Designing a minibinder against an SRPBCC domain protein

A tryptophan on a β-strand, with arginines nearby, is the landmark of this site on an SRPBCC domain-containing protein from Streptosporangiaceae. Around it lie methionines, valine-bearing loops and a helical stretch rich in leucine. All structures and binding effects described here come from computation, and none has been measured.

The target sequence: MRQLISTTDIAAPPEHVWGVLTDFSRYSEWNPMFTGAAGDLVPGGVLALRMPVTEGGRSMTSRTRVLEAEPGRRLSWRWRVVGSAVLQAVHEFDLRPAGGGTTLVQRETMVGALVPLLSPVIATYEKTFVRLSEALKARSEGEAGRGA

The starting binder, of 72 residues: QKSKIKIDDDDDDDDDDDDKNKKKYKKKEYKLMELLFYLQDDNDDDDDDDDAIQAAIDKLLEAIKDLRDVLQ

Backbone model:
């Protein structure tokens, strides 16, 4: 089991941060991990996330299952390769109200037999994972009428 | 012209330890990522084909080993 955690203070209300996080058509403008997404934001729904993970800049599509989609509060999904005994990742965004702003907790929990063998890949992935939090902050604060 | 060759240090045939290993790692990483995406599963597997599952695991293990062999 491996867990990545990033905590980021965002000077925008949780509802605004949620709006940025779930505006999938604009991911390519700010999101360093996903170039876009499509699907149903309901528990059990399929969320397809495009990731730029090939040479030449082509994206591949991660097909995930939504676990939680609570507006302004929580978004999480599960991604699985072969099966949970082999590799499974749960990606979570938790938006916590904090003095007119938001504390974002981004977490990803990875389980399965391949996880220990993927340490160098996970280390590289963690850099992008952290940059996602930073980019969400920057986009939310730049778009926000912070004075709202 | 040795100065120009040195300045234009575009000696990509020098594959002993620097940018060659980094390029090699990236190629292996891309290949592993493509395989992971190819083998992703968002449904239950209705077919109990142990040989296909084992082949998928073996390919993943080989790709991971190839990637890790590049590291120092």
């Amino acid at each position: 089991m491996r867990q990545l955690i990033s905590t980021t203070d965002i000077a925008a209300p949780p509802e605004h941060v949620w709006g940025v996080l779930t505006d999938f058509s604009r991911y390519s403008e700010w999101n360093p991990m996903f170039t876009g997404a499509a699907g149903d934001l309901v528990p059990g729904g399929v969320l397809a996330l495009r990731m730029p993970v090939t040479e030449g800049g082509r994206s591949m599509t991660s097909r995930t299952r939504v676990l939680e989609a609570e507006p302004g509060r929580r978004l999480s999904w599960r991604w699985r390769v072969v099966g949970s005994a082999v590799l499974q990742a749960v990606h979570e965004f938790d938006l916590r109200p904090a003095g007119g702003g938001t504390t974002l907790v981004q977490r990803e929990t990875m389980v399965g037999a391949l996880v220990p063998l993927l340490s160098p890949v996970i280390a590289t992935y963690e850099k992008t994972f952290v940059r996602l939090s930073e980019a969400l902050k920057a986009r939310s604060e730049g778009e926000a009428g912070r004075g709202a | 012209q040795k100065s120009k060759i040195k300045i234009d240090d575009d000696d990509d045939d020098d594959d002993d330890d620097d940018d060659k290993n980094k390029k090699k790692y990236k190629k292996k990483e891309y290949k592993l990522m493509e395989l992971l995406f190819y083998l992703q599963d968002d449904n239950d597997d209705d077919d109990d084909d142990d040989d296909a599952i084992q082949a998928a695991i073996d390919k993943l293990l080989e790709a991971i080993k190839d990637l890790r062999d590049v590291l120092q």

The binder's first helix lays Phe37 against the target's Trp79 and its neighbors. The loop that follows hydrogen-bonds to the target's strands, and the second helix rests on the target's Leu114, Leu117, Leu118 and Pro120. Every edit is made in the binder, on the best design so far, called the template.

1. What happens when two leucines of the second helix become charged, through L61E and L67R? Leu61 grazes the target's Leu114 and Leu117, and Leu67 grazes its Val121. The pair is computed to be strongly unfavorable, and the template stays. Neither new residue keeps a steady contact, and the binder shifts. Its Ile64 loses the target's Leu114 and Leu118, and its Leu71 loses Pro120, while its first helix picks up the target's Glu55, Val121 and Thr124. Charge beside a greasy patch probably unseats the second helix, though either edit could be responsible.

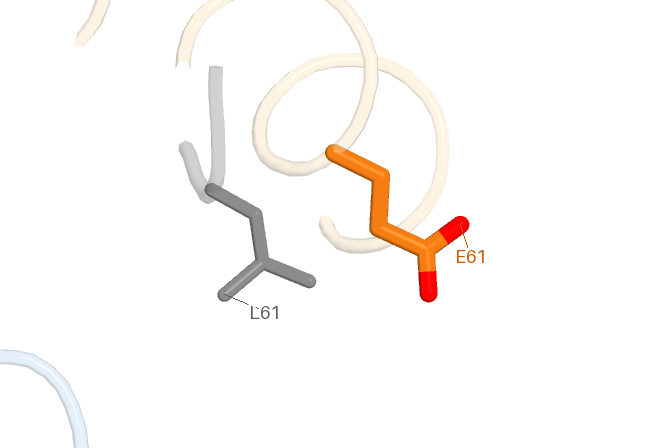
The L61E site, with the old binder laid onto the new pose and no target residue near enough to draw; close-ups show old side chains in gray, new ones in orange and target residues in blue. The close-ups each come from a single predicted structure, whose polar contacts are dashed; a bond that most other predictions lack is treated as absent in the text.

2. Does an aromatic ring near the binder's N-terminus matter? I5F replaces a loop isoleucine that has no lasting contact with the target. The design is about level with the template by the score and is not kept. Phe5 finds no partner either, so the extra hydrophobic surface seems to have nothing to bury itself against.

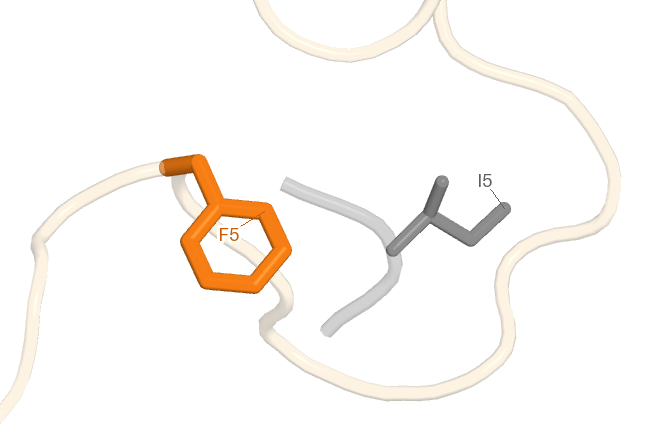
I5F, with the old binder laid onto the new pose and no target residue within drawing range.

3. Can the side chain count where the contact runs through the backbone? L39H alters a residue at the end of the first helix whose main chain hydrogen-bonds to that of the target's Val82. The edit is computed to be favorable, and this design becomes the template. His39 keeps the same bond, and the binder's Tyr30 now also packs against the target's Met60. Histidine shows no new contact of its own, so the cause of the gain is unclear.

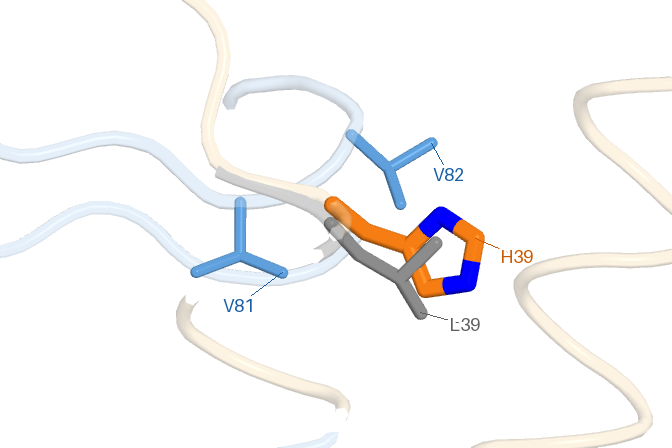
L39H beside the target's Val81 and Val82.

4. How does the first helix respond to two aromatic rings, L32F and L36Y? Leu32 brushes the target's Leu118 and Val121, while Leu36 sits against its Val81. By the score the design is far inferior, and it is dropped. The prediction yields no reliable bound arrangement, so there are no new contacts to read. Larger, stiffer side chains may crowd a space that suits leucine, but the two edits cannot be judged separately.

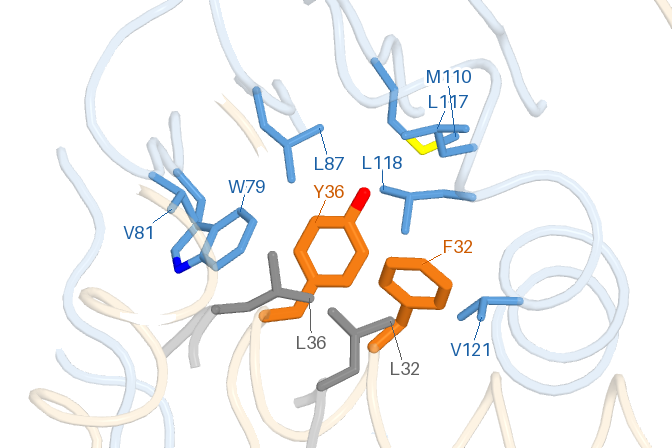
L36Y and L32F, with the target's Trp79, Val81, Leu87, Leu117, Leu118 and Val121 among the residues drawn.

5. What follows from a move toward positive charge, with D42H and A56R? In this template, Asp42 lightly touches the target's Val46, Arg63, Arg65 and Arg78, and Ala56 just reaches its Val82. The pair is computed to be roughly neutral, so the template is unchanged. His42 only skims the target's Arg63, while Arg56 packs against Val82. The binder's Met33 gains the target's Val53, and its Tyr30 loses Met60. Small gains and losses may cancel, or neither position may matter much.

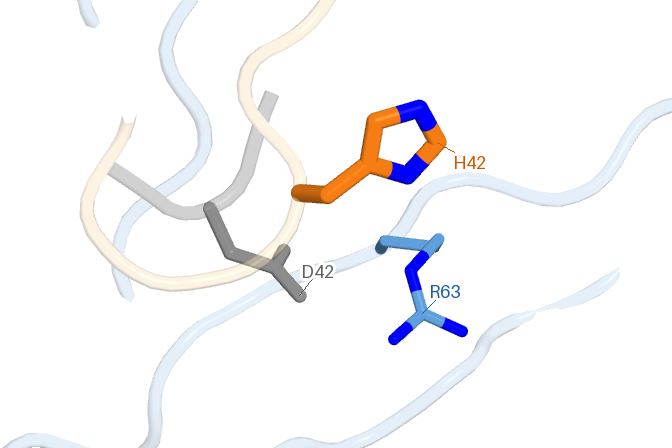
D42H near the target's Arg63, with the old binder laid onto the new pose.

6. What about a flexible side chain on one helix and a polar one on the other, L32M and L61Q? Leu32 lies at the fringe of the target's Leu118 and Val121, and Leu61 at the fringe of its Leu114 and Leu117. The result is far inferior by the score, and neither edit is carried forward. Met32 packs against both of its target neighbors, and the binder's Glu29 gains contacts with the target's Val121 and Thr124. Gln61, however, has no steady partner, and the binder's Ile64 loses the target's Leu118, as it did in the design containing L61E. The parallel suggests that Leu61 helps seat the second helix, although it is never edited alone.

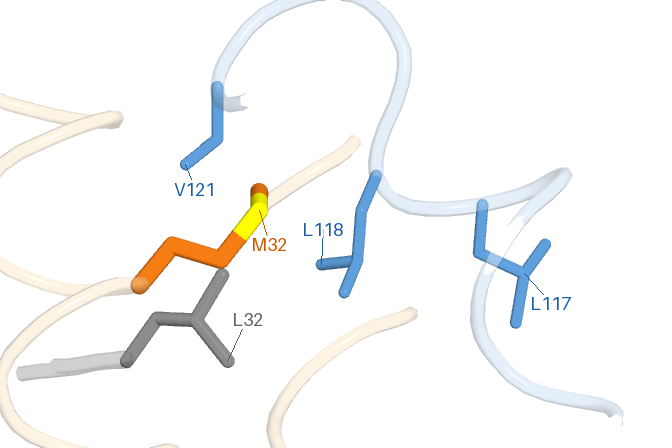
L32M with the target's Leu117, Leu118 and Val121.

7. How does I5F behave now that the template carries His39? The binder's Ile5 still has no stable contact with the target. Again the edit is computed to be about neutral, and it is left out. Phe5 remains without a partner, as expected of a position away from the interface.

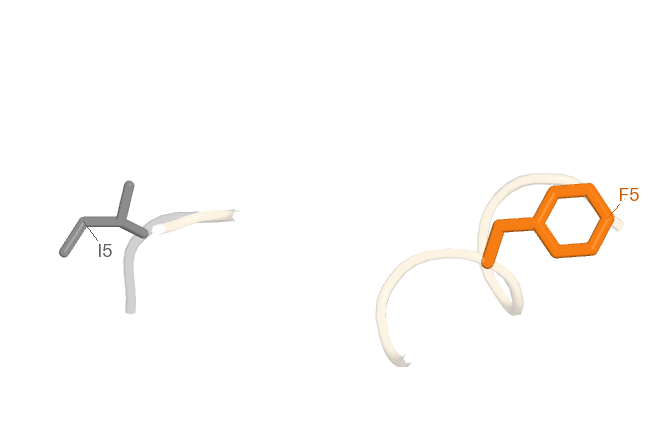
I5F, with the old binder laid onto the new pose and no target residue close enough to appear.

8. What is a glancing aromatic contact worth? Y25M replaces a first-helix tyrosine that only just meets the target's Pro120 and Val121. The edit is computed to be unfavorable, and the template stands. Met25 holds no steady contact. The binder's Leu32 now packs against the target's Leu118, but its Tyr30 loses Met60. A broad ring may cover this edge of the site better than a thin, mobile chain does, and since the edit comes alone, the loss can be assigned to it.

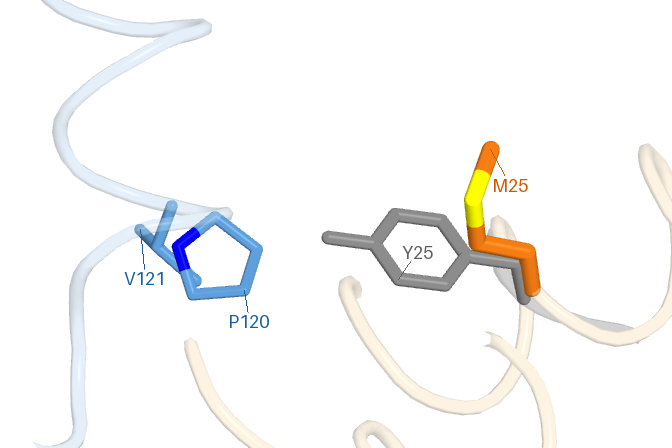
Y25M next to the target's Pro120 and Val121.

9. Does trading a charge for a branched hydrocarbon change anything in the N-terminal loop? K4I removes a binder lysine that makes no regular contact with the target. The score barely distinguishes this design from the template, which stays. Ile4 is equally unengaged, which fits the indifference seen at the neighboring position.

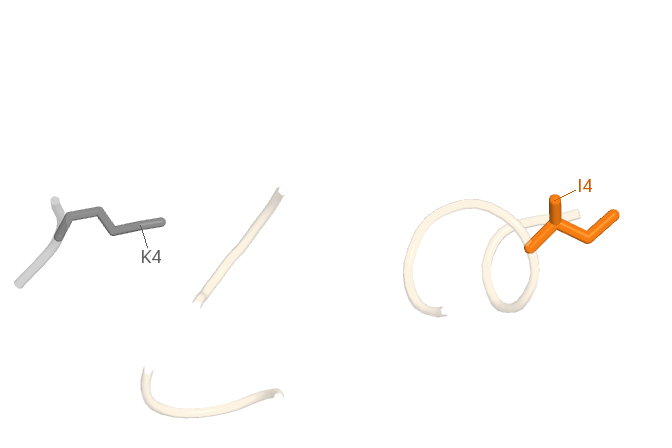
K4I, with the old binder laid onto the new pose and no target residue near enough to show.

10. What do F37K and D42S do together? In the template, Phe37 nestles against the target's Met51, Met60, Thr61 and Ser62, and Asp42 skirts its Val46, Arg63, Arg65 and Arg78. The combination is computed to be highly unfavorable and is discarded. No trustworthy pose emerges. Lysine is the likelier cause, since it puts a charge where a ring lay against methionines, and an earlier design lost Asp42 with little net effect. That remains an inference, because serine is not tested alone.

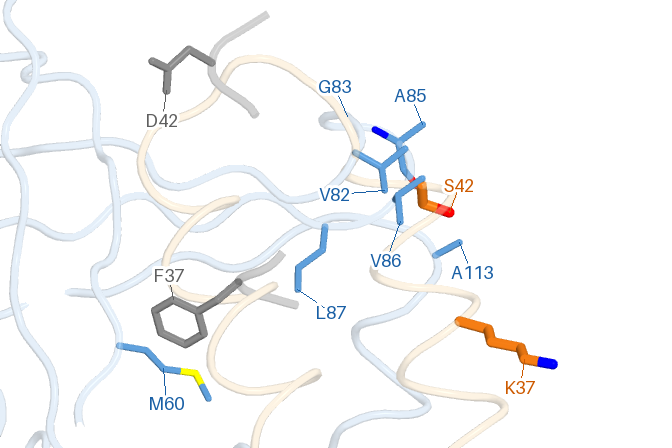
F37K and D42S, with the variant laid onto the earlier design's pose and the target's Met60, Val82, Val86 and Leu87 among the residues drawn.

11. The site has several arginines, so how do the acidic edits L36D and F37D fare? Leu36 rests on the target's Val81, and Phe37 on its Met51, Met60, Thr61 and Ser62. This design is far inferior by the score, and the template remains. The model cannot place the binder with any confidence. Whatever the charges nearby, these positions face largely uncharged surface, where aspartate would probably give up its water without gaining a partner. Designs with either sign of charge at position 37 have now fared badly, each alongside a second edit.

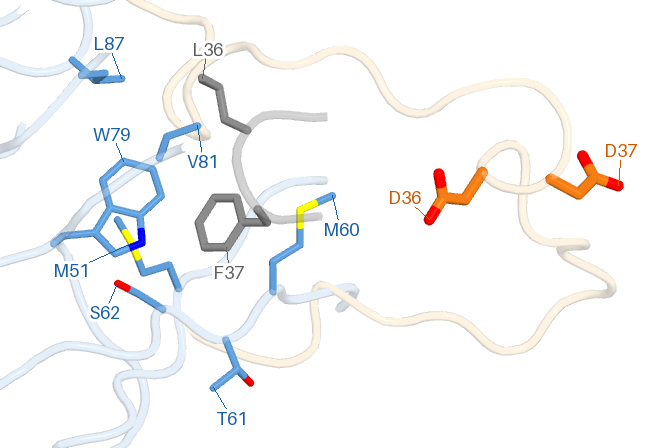
F37D and L36D, with the variant laid onto the earlier design's pose, among the target's Met51, Met60, Thr61, Ser62, Trp79, Val81 and Leu87.

12. What happens when one half of an ion pair is reversed? D44R replaces a loop aspartate that forms a salt bridge with the target's Arg80. The computed effect is about nil, and the edit is not adopted. Arg44 merely brushes the target's Val82, while the binder's Asp41 now packs against Arg80. The bridge may be worth little because water competes for both charges, or the neighboring aspartate may compensate.

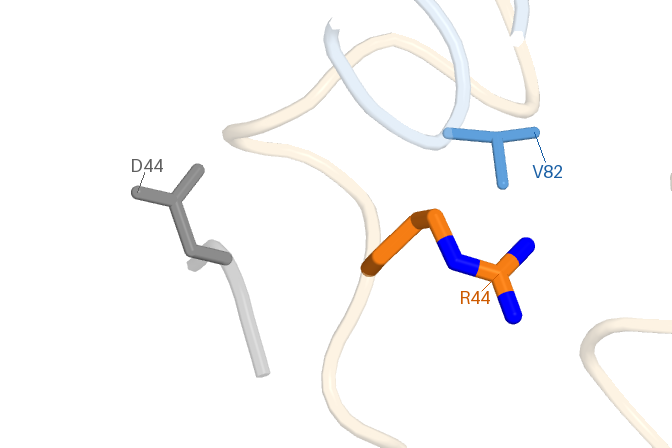
D44R near the target's Val82, with the old binder laid onto the new pose.

13. How does a larger ring compare at the end of the first helix? H39Y replaces the histidine whose backbone bonds to the target's Val82. The two designs are about equal by the score, so His39 stays. Tyr39 preserves the bond, although the binder's Tyr30 and Glu34 both lose the target's Met60. Leucine, histidine and tyrosine all support this bond, so it cannot explain why the rings do better than leucine.

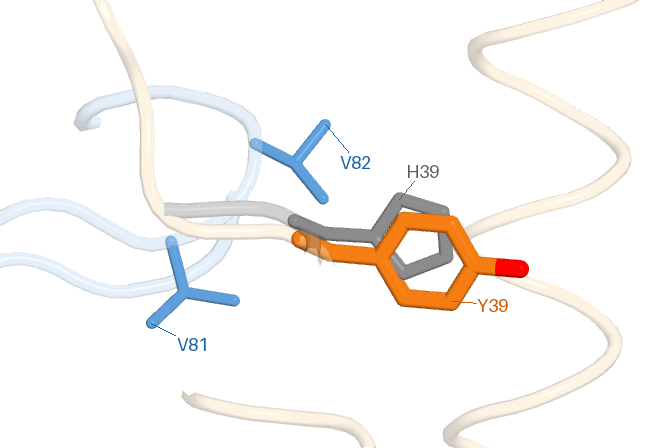
H39Y beside the target's Val81 and Val82.

14. What if a polar residue turns greasy and a greasy one polar, as in Q40L and L71S? Gln40 hydrogen-bonds to the target's Trp79 and to the backbone of its Thr61 and Arg63, and also packs against Arg63 and Trp79. Leu71 leans on the target's Pro120. The exchange is computed to be markedly unfavorable and is set aside. Leu40 packs against the target's Ser62 and Trp79, but its side chain cannot form hydrogen bonds, and Ser71 has no steady contact. New first-helix contacts with the target's Val53 and Thr54 do not make up the difference. Both edits remove a plausible anchor, so their shares of the loss are unknown.

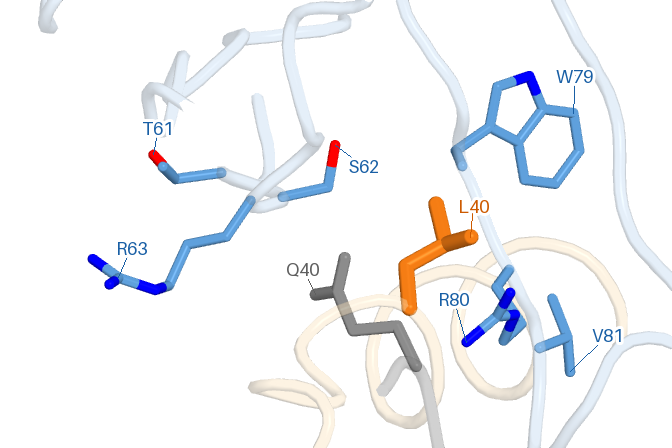
Q40L among the target's Thr61, Ser62, Arg63, Trp79, Arg80 and Val81.

15. How does the first helix take L32S together with H39M? Leu32 makes slight contact with the target's Leu118 and Val121, and His39 supplies the backbone bond to its Val82. The score puts this design far below the template, which is retained. No dependable pose is predicted. Methionine could in principle make the same backbone bond, so suspicion leans toward serine, which removes hydrophobic bulk and is a weaker helix former. Every design that alters Leu32 does badly, but each carries another edit too.

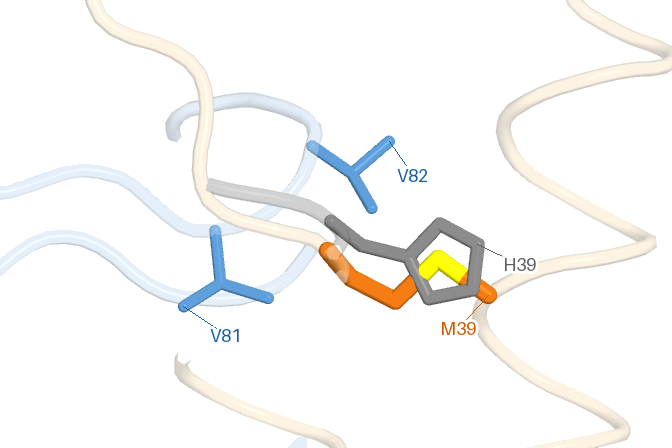
H39M with the target's Val81 and Val82.

16. What comes of replacing two loop aspartates, through D11A and D41V? Asp11 has no persistent contact with the target, while Asp41 shares a backbone hydrogen bond with its Arg80. The design is superior by the score and becomes the template. Ala11 stays out of contact. Val41 keeps the bond and packs against the target's Arg80 and Val82. The binder's Asp42 gains a backbone bond to the target's Arg78, and its Met33 meets Val53, while its Tyr30 loses Met60. Valine suits strand-like pairing and can lie against both the hydrocarbon stem of an arginine and another valine. That makes D41V the more plausible source of the gain, though no design separates it from D11A.

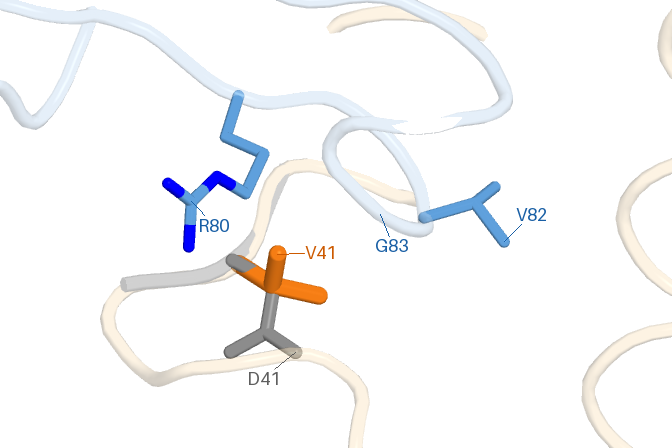
D41V with the target's Arg80, Val82 and Gly83.

The best design overall carries D11A, L39H and D41V. It is superior to the starting binder by the score, and its interface is predicted with confidence.

Its sequence: QKSKIKIDDDADDDDDDDDKNKKKYKKKEYKLMELLFYHQVDNDDDDDDDDAIQAAIDKLLEAIKDLRDVLQ

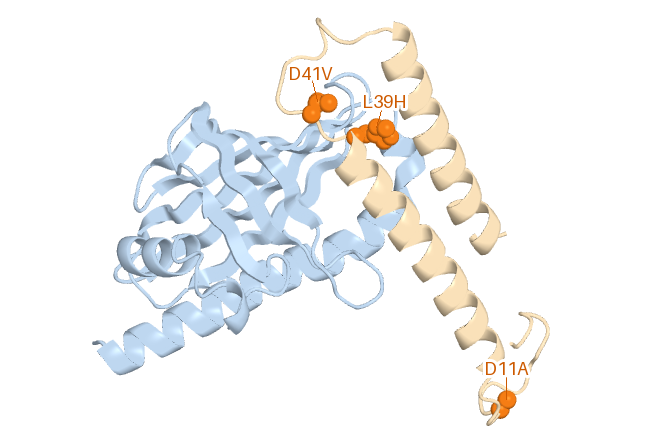
The whole final complex, with the target in pale blue, the binder in pale orange and the side chains that differ from the start as orange spheres.

What, then, does this target want? The predictions favor a hydrophobic center on the binder's first helix, with Phe37 against the target's Met51, Val53, Met60 and Trp79, and Leu36 against its Val81. They favor keeping Leu32 and Tyr25 toward the target's Val121. On the second helix they favor aliphatic side chains, with Leu60, Ile64 and Leu71 covering the target's Leu114, Leu117, Leu118 and Pro120, and Leu61 alongside.

Along the target's strands, the predictions favor histidine or tyrosine at binder position 39, a side chain able to hydrogen-bond at 40, as glutamine does with the target's Trp79, and valine at 41 beside the target's Arg80 and Val82. Binder positions 4, 5 and 44 appear tolerant. The changes to avoid are charge at 36 or 37, polar residues on the second helix's hydrophobic face, and aromatic bulk at 32 and 36 together. Most of these preferences rest on paired edits, so they speak more firmly for each region than for any single residue.